Scientist: The target is an IrrE N-terminal-like domain-containing protein, possibly just one domain of it: MRRGFKTEAKNLALELRAEIGLDAHTPFDPYVFASEYGITVVQLSDLDGAARDHFLRADGSALSGALIPHGTGVVILENDAQPLTRRRTTMCHELAHVVLEHQFGVSLSDERKCGLGGVQEAEADWLSGEILIPNEGAFRLARENASDEEAADTYGVSLALARWRMNHSGARKVMERARAKRSKTPSPYR

The starting minibinder is: MIELIELILENAVYVELSSGIKIIVHFPKSSDPKAAIDAFKKHFKGNEDVLEDFEKQLKEILKEE

The predicted pose of the binder on its target:
Amino acid sequence: MRRGFKTEAKNLALELRAEIGLDAHTPFDPYVFASEYGITVVQLSDLDGAARDHFLRADGSALSGALIPHGTGVVILENDAQPLTRRRTTMCHELAHVVLEHQFGVSLSDERKCGLGGVQEAEADWLSGEILIPNEGAFRLARENASDEEAADTYGVSLALARWRMNHSGARKVMERARAKRSKTPSPYR
Amino acid sequence: MIELIELILENAVYVELSSGIKIIVHFPKSSDPKAAIDAFKKHFKGNEDVLEDFEKQLKEILKEE
Repeated sequence: MRRGFKTEAKNLALELRAEIGLDAHTPFDPYVFASEYGITVVQLSDLDGAARDHFLRADGSALSGALIPHGTGVVILENDAQPLTRRRTTMCHELAHVVLEHQFGVSLSDERKCGLGGVQEAEADWLSGEILIPNEGAFRLARENASDEEAADTYGVSLALARWRMNHSGARKVMERARAKRSKTPSPYR
Repeated sequence: MIELIELILENAVYVELSSGIKIIVHFPKSSDPKAAIDAFKKHFKGNEDVLEDFEKQLKEILKEE
């Protein structure tokens, strides 16, 4: 990831939510966002014939979603046979590429050491996580001692995504340190 | 034909179809990304008719824009 990206992603996620009238504490609807921003979404079930039947029969190993450059924009192709929580994660990941203006086939050959698309995929994962469970939301959940299951239910995401997000936000570690300070002499931790 | 770029961190594949249409395909995250890439490749190997139909439908969708 680029330097400072996590701070940028935190702020950008809240701005994207605000653009569709959401605060940090509600489930994010990626389909409303795509519609508001004129991003075309095609679902696998919108196809016909052999292609449709082939990709929908693939038991989750074929594709979750795809980005297709078109003109000056991008079309998102979504596997809509997935569970809703997986569809939200997939959609937010694809939307993150669009918002970050990731170029197809662009290599980060200049100063970065990632393989083709590796840095862009890591940035899309991070931003999608911030959109789905904002840092502020993760801190509220940690303050309330919410479980991974409670976090998943609150934000309408998979258990795996909620666990990943809560672990990588650092919110629980910060809340544990804050509780330790209140019960003991001030910590030298800054 | 399909050109695949190696996945480094994630479950994504860069694909160029014979028509020149370029796509980035994402598949479900797995603890074994190489197995997921191999499974994805199998959807296209020996399924040229499926791929041709897919390309045709993508062209129609992209025209409507």

Colleague: Every structure and binding outcome here is a computed prediction, with nothing measured.

Scientist: The first step changes the binder's I to L at position 8 and L to Y at position 58. I8, in strand 1, grazes target G115 and L116; L58, in helix 2, rests on target I68. Is predicted binding diminished?

Colleague: Yes, diminished, and no reliable pose emerges. Tyrosine may be too bulky beside I68, but either change could be responsible.

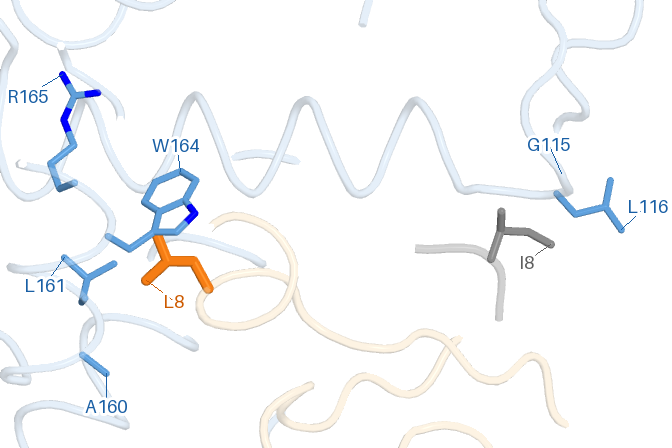
I to L at position 8, overlaid on the earlier pose near target G115 and L116, with old side chains gray, new ones orange and target residues blue. In every panel, a dashed line is a polar contact in that particular model; only those that persist from model to model count as bonds in the text.

Scientist: Take F to H at position 54. In helix 2, F54 nestles against target L47, A51, F55 and L77. Is the variant expected to hold on as well as before?

Colleague: No, less well, and its placement is uncertain. That patch is hydrophobic and probably suits a phenyl ring better than a smaller, polar imidazole.

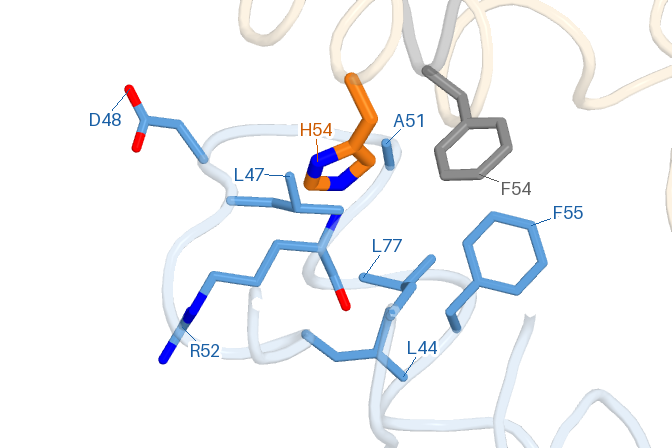
F to H at position 54, overlaid on the earlier pose among target L47, A51, F55 and L77.

Scientist: Evaluate H to Q at position 43, in helix 1. The histidine hydrogen-bonds to target H54 and leans on both H54 and A62. Better, worse or equivalent?

Colleague: A better predicted binder, so it becomes the best design so far. Q43 keeps the bond and packing with H54 but loses A62. A flexible amide may fit more easily, though the contacts show no clear gain.

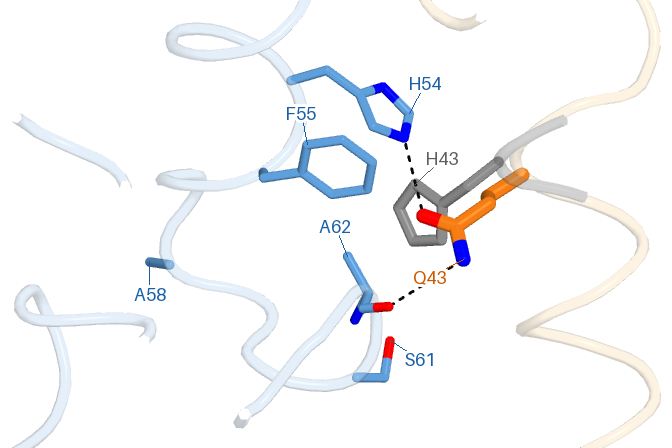
H to Q at position 43, beside target H54 and A62.

Scientist: Now I to V at position 24, V to Y at position 50 and E to I at position 65. I24, in strand 3, pairs its backbone with target L67 and touches F104. V50, in helix 2, meets target H54. The terminal E65 hydrogen-bonds to target T40 and contacts H70 and V75. Better or worse than the best design so far?

Colleague: Far worse in the prediction, with no dependable pose. Valine has less reach, tyrosine may crowd H54, and isoleucine's side chain cannot hydrogen-bond, but their effects can't be separated.

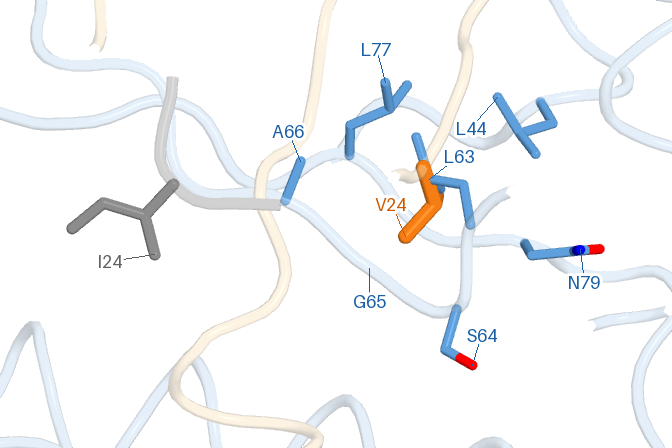
I to V at position 24, overlaid on the earlier pose, with target L63, S64, G65 and A66.

Scientist: Where does K to A at position 29 stand? This loop lysine forms a salt bridge with target D125.

Colleague: Behind the best design so far, as modelled. Alanine makes no lasting contact. Binder H26 gains a backbone bond to target S64, but that apparently doesn't repay the lost charge pair.

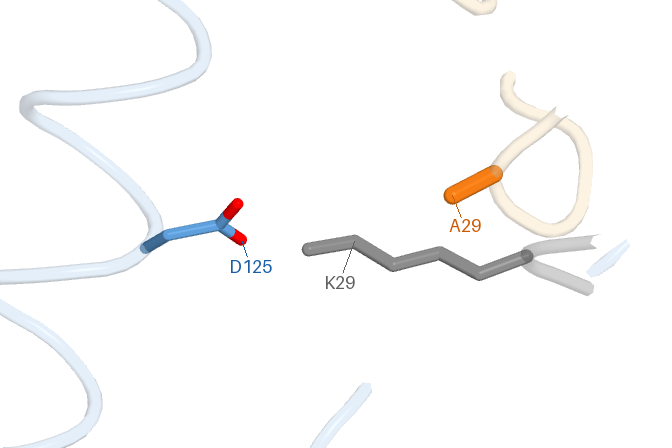
K to A at position 29, near target D125.

Scientist: In strand 3, I23 lies against target I68. Does I to M at position 23 diminish predicted binding?

Colleague: No, it is about the same, and I23 stays. Methionine also covers I68, although binder L62 loses touch with it. Either hydrophobic shape seems to serve.

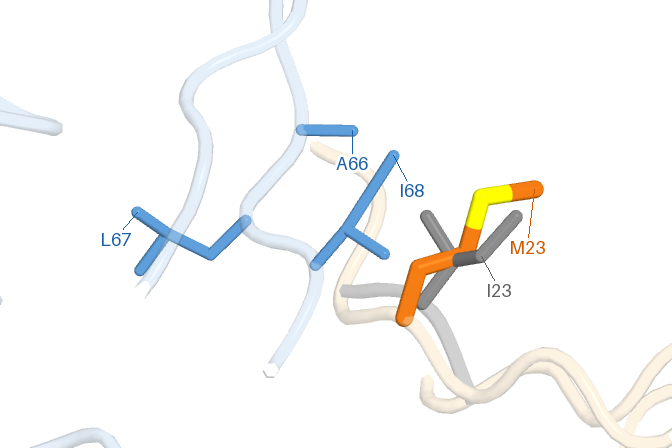
I to M at position 23, beside target A66, L67 and I68.

Scientist: Consider Q to E at position 57, in helix 2. Q57 contacts target L47 and D48, hydrogen-bonding to D48's backbone and side chain. Does the modelled hold match the earlier one?

Colleague: No, it is weaker. E57 keeps the packing and backbone bond but loses the side-chain bond. Glutamate lacks the amide's donor and probably repels the aspartate.

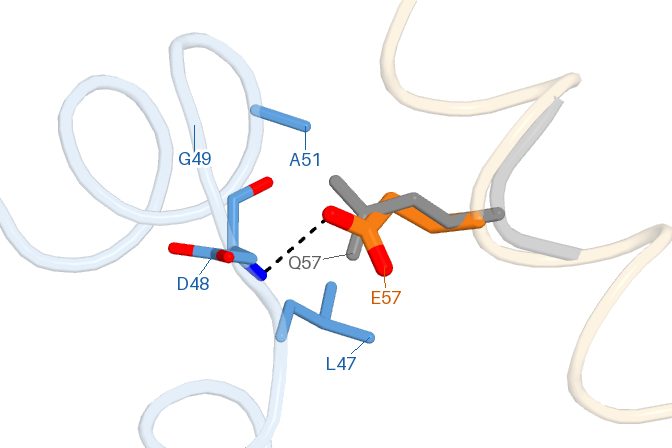
Q to E at position 57, beside target L47 and D48.

Scientist: Evaluate K to F at position 22, F to Y at position 27 and Q to K at position 57. K22, in strand 3, skims target L67, I68, P69 and G105. F27, in a loop, brushes target S61 and S64. Q57 has its bonds to D48.

Colleague: A far worse predicted binder, without a trustworthy pose. Lysine might seem a natural partner for D48, but with the other changes present we can't tell its effect.

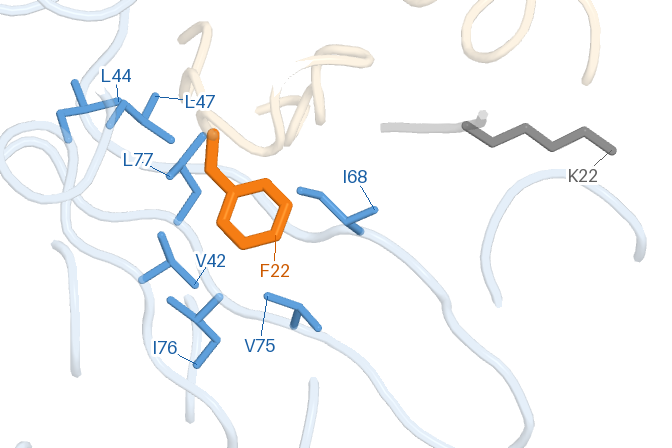
K to F at position 22, overlaid on the earlier pose, with target V42, I68, V75 and L77.

Scientist: Would I to N at position 24 be better or worse? That isoleucine pairs with target L67 and rests on F104.

Colleague: Predicted worse. N24 keeps both contacts, adds target L116 and hydrogen-bonds to E121. However, the binder shifts, losing its K29 salt bridge and its E65 bond to T40. The new polar contact may come at the expense of the wider fit.

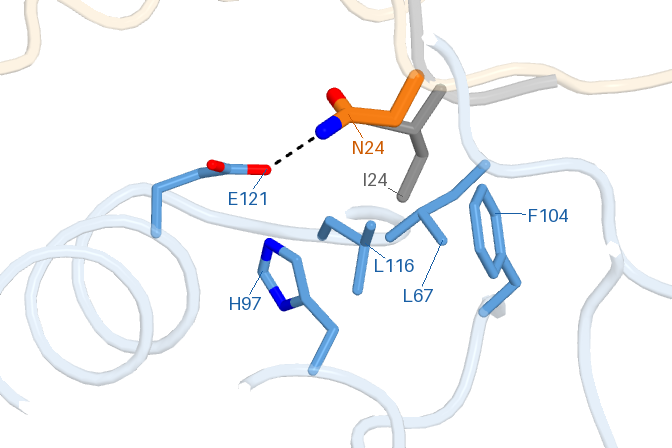
I to N at position 24, among target L67, F104, L116 and E121.

Scientist: Where does K to R at position 22 with I to R at position 24 stand? K22 only skims the target around P69, while I24 has L67 and F104.

Colleague: Behind, by prediction. R22 remains peripheral. R24 keeps the backbone pairing, bonds to target H97 and Q120 and forms a salt bridge with E121, but leaves F104. Those polar gains may not replace hydrophobic packing, though R22 could also contribute.

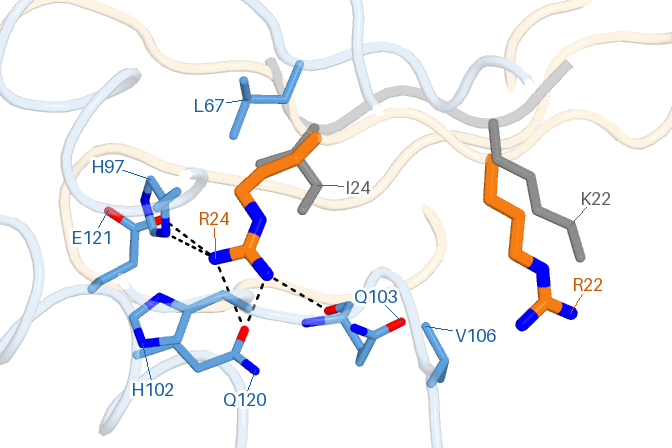
K to R at position 22 and I to R at position 24, near target L67, H97, Q120 and E121.

Scientist: E6, in strand 1, lies against target R112 and forms a salt bridge with it. Is computed binding diminished by E to Q at position 6?

Colleague: Yes, greatly, and no convincing pose remains. Glutamine is nearly the same size but neutral, which suggests that the charge matters.

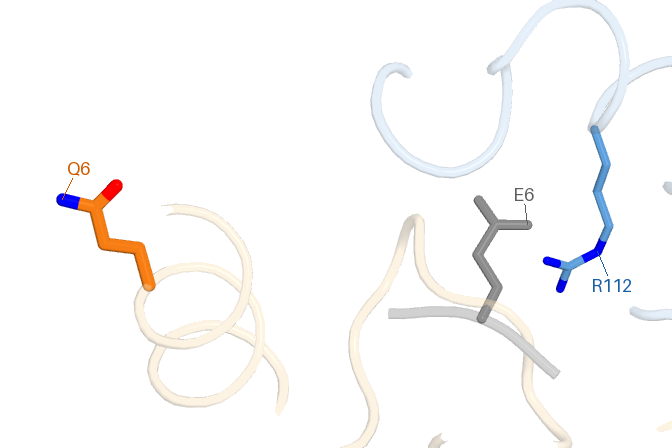
E to Q at position 6, overlaid on the earlier pose beside target R112.

Scientist: Combine I to N at position 24 with E to Q at position 65. I24 contacts target L67 and F104; E65 contacts T40, H70 and V75. Does it hold on as well?

Colleague: No, less well in the model. Q65 still bonds to T40 and touches H70. N24 keeps L67 but trades F104 for L116. The binder shifts and loses K29's salt bridge, as with N24 alone, making asparagine the likelier cause.

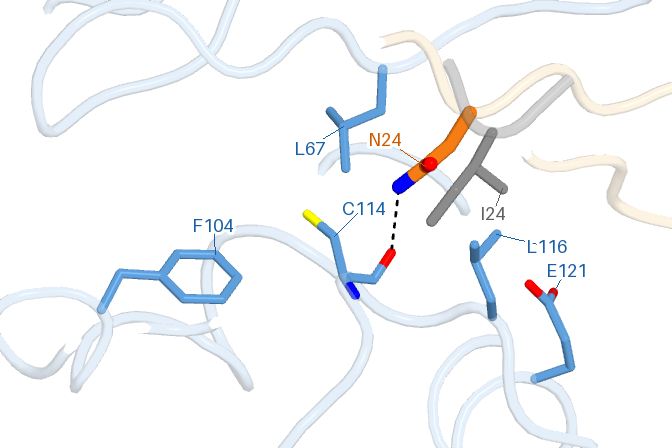
I to N at position 24, near target L67, F104 and L116.

Scientist: Evaluate H to R at position 26 with A to P at position 36. H26, in strand 3, pairs its backbone with target S64 and G65 and hydrogen-bonds to H93, E94 and E121. A36, in helix 1, has no stable target contact.

Colleague: A better predicted binder, and both changes join Q43 in the best design so far. R26 keeps the backbone pairing and H93 bond and forms salt bridges with E94 and E121. A positive charge plausibly suits that acidic pair. P36 stays off the interface, but an indirect contribution can't be excluded.

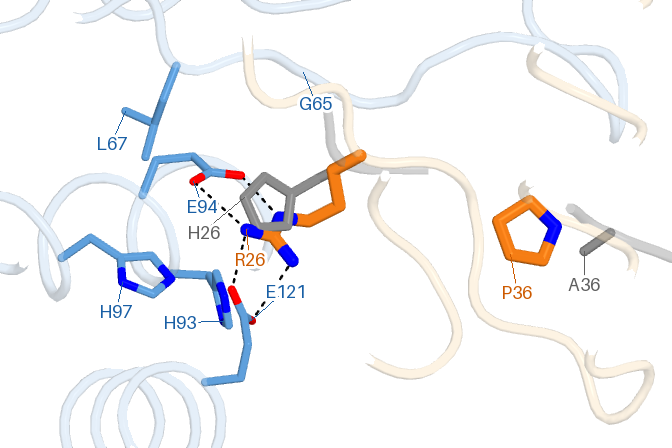
H to R at position 26 and A to P at position 36, with target H93, E94 and E121.

Scientist: Is L to S at position 7 with I to V at position 61 better or worse? L7, in strand 1, makes no consistent target contact; I61, in helix 2, sits on target V42.

Colleague: Predicted far worse. S7 stays clear of the target and V61 still meets V42, while binder R26 loses its bond to H93. These contacts hardly explain so large a drop. Smaller side chains might loosen the binder's own packing.

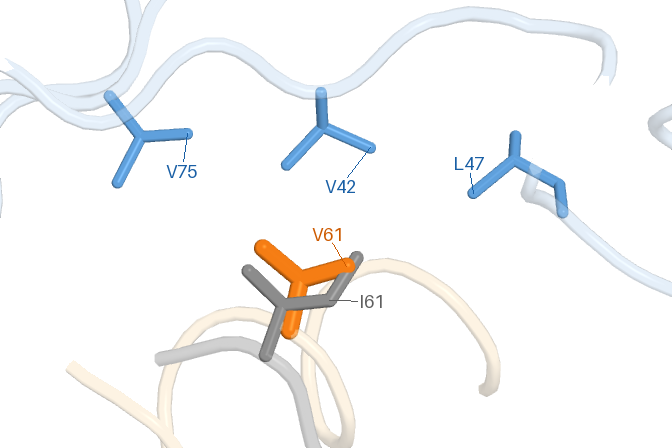
I to V at position 61, near target V42, L47 and V75.

Scientist: Where does I to R at position 24 stand by itself, now that R26 is present? I24 still contacts target L67 and F104.

Colleague: Behind, as computed. R24 retains both, bonds to target H97 and forms a salt bridge with E121, while binder F54 and L62 each lose a hydrophobic contact. As with asparagine, a polar group here may disturb the fit elsewhere.

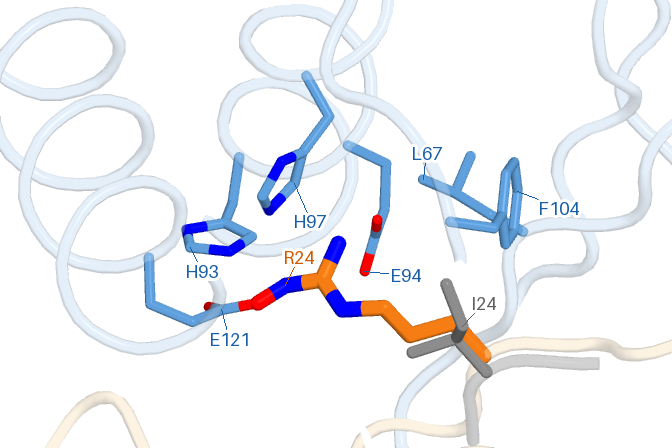
I to R at position 24, among target L67, H97, F104 and E121.

Scientist: Take R to Q at position 26 and L to Q at position 58. R26 bridges target E94 and E121, and L58 touches I68. Is predicted binding diminished?

Colleague: Yes, sharply, with no credible pose. The changes remove a positive charge and a hydrophobic side chain, and either loss could matter.

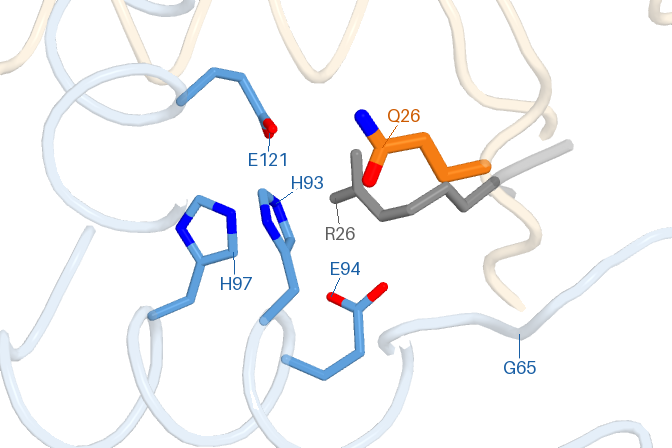
R to Q at position 26, overlaid on the earlier pose near target H93, E94 and E121.

Scientist: Consider L to S at position 9, F to L at position 27 and E to Q at position 65. In the best design so far, L9 in strand 1 rests on target E121, F27 meets A62 and L63, and E65 only grazes T40 and H70. Is the expected hold as good?

Colleague: Yes, and even better, so all are kept. S9 and L27 make only faint contact, while Q65 hydrogen-bonds to T40 and settles against H70 and V75. That firmer end may help, as may removing leucine from beside a glutamate, but no change is isolated.

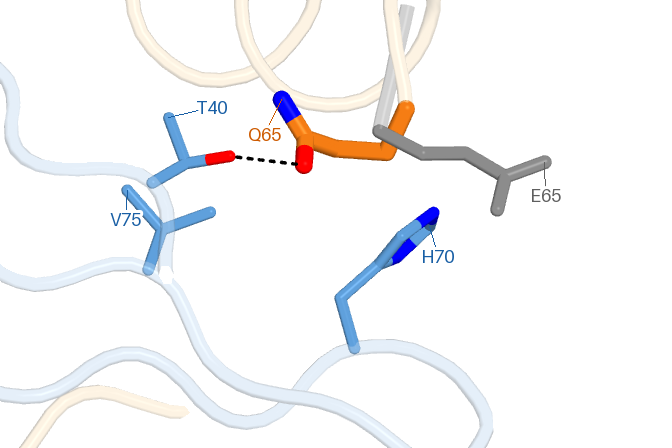
E to Q at position 65, beside target T40, H70 and V75.

Scientist: Which design is best overall?

Colleague: That one, with S9, R26, L27, P36, Q43 and Q65. It has a confidently modelled interface and is predicted to bind far better than the start: MIELIELISENAVYVELSSGIKIIVRLPKSSDPKAPIDAFKKQFKGNEDVLEDFEKQLKEILKEQ

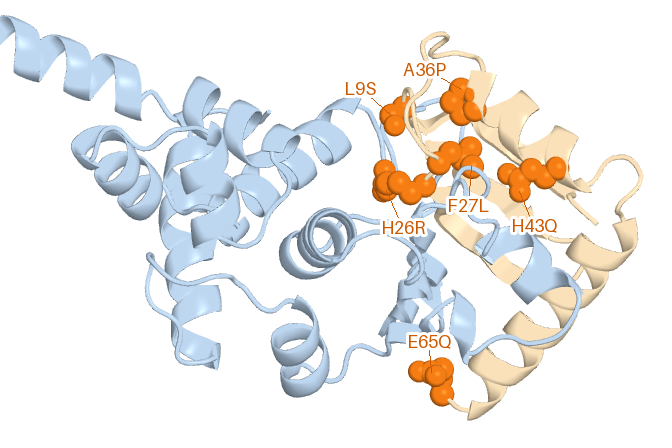
The final complex, with the target pale blue, the binder pale orange and side chains differing from the start as orange spheres.

Scientist: So what does this target want from a binder?

Colleague: The predictions favor a strand whose backbone pairs with target S64, G65 and L67. On it, they favor hydrophobic side chains at binder positions 23 and 24, facing target I68 and F104, and arginine at 26, facing E94 and E121, although that arginine arrived alongside P36.

In the binder's helices, they favor phenylalanine at 54 for the patch around target L47, F55 and L77, and neutral amides at 43 and 57 for target H54 and D48. Binder I61 and L62 cover target V42 and I68, and Q65 reaches T40, though their separate worth is untested. Binder E6 and K29 are best left charged, given their earlier pairing with target R112 and D125.

The predictions argue against histidine at 54, glutamate at 57, and asparagine or arginine at 24, even where those last two add hydrogen bonds.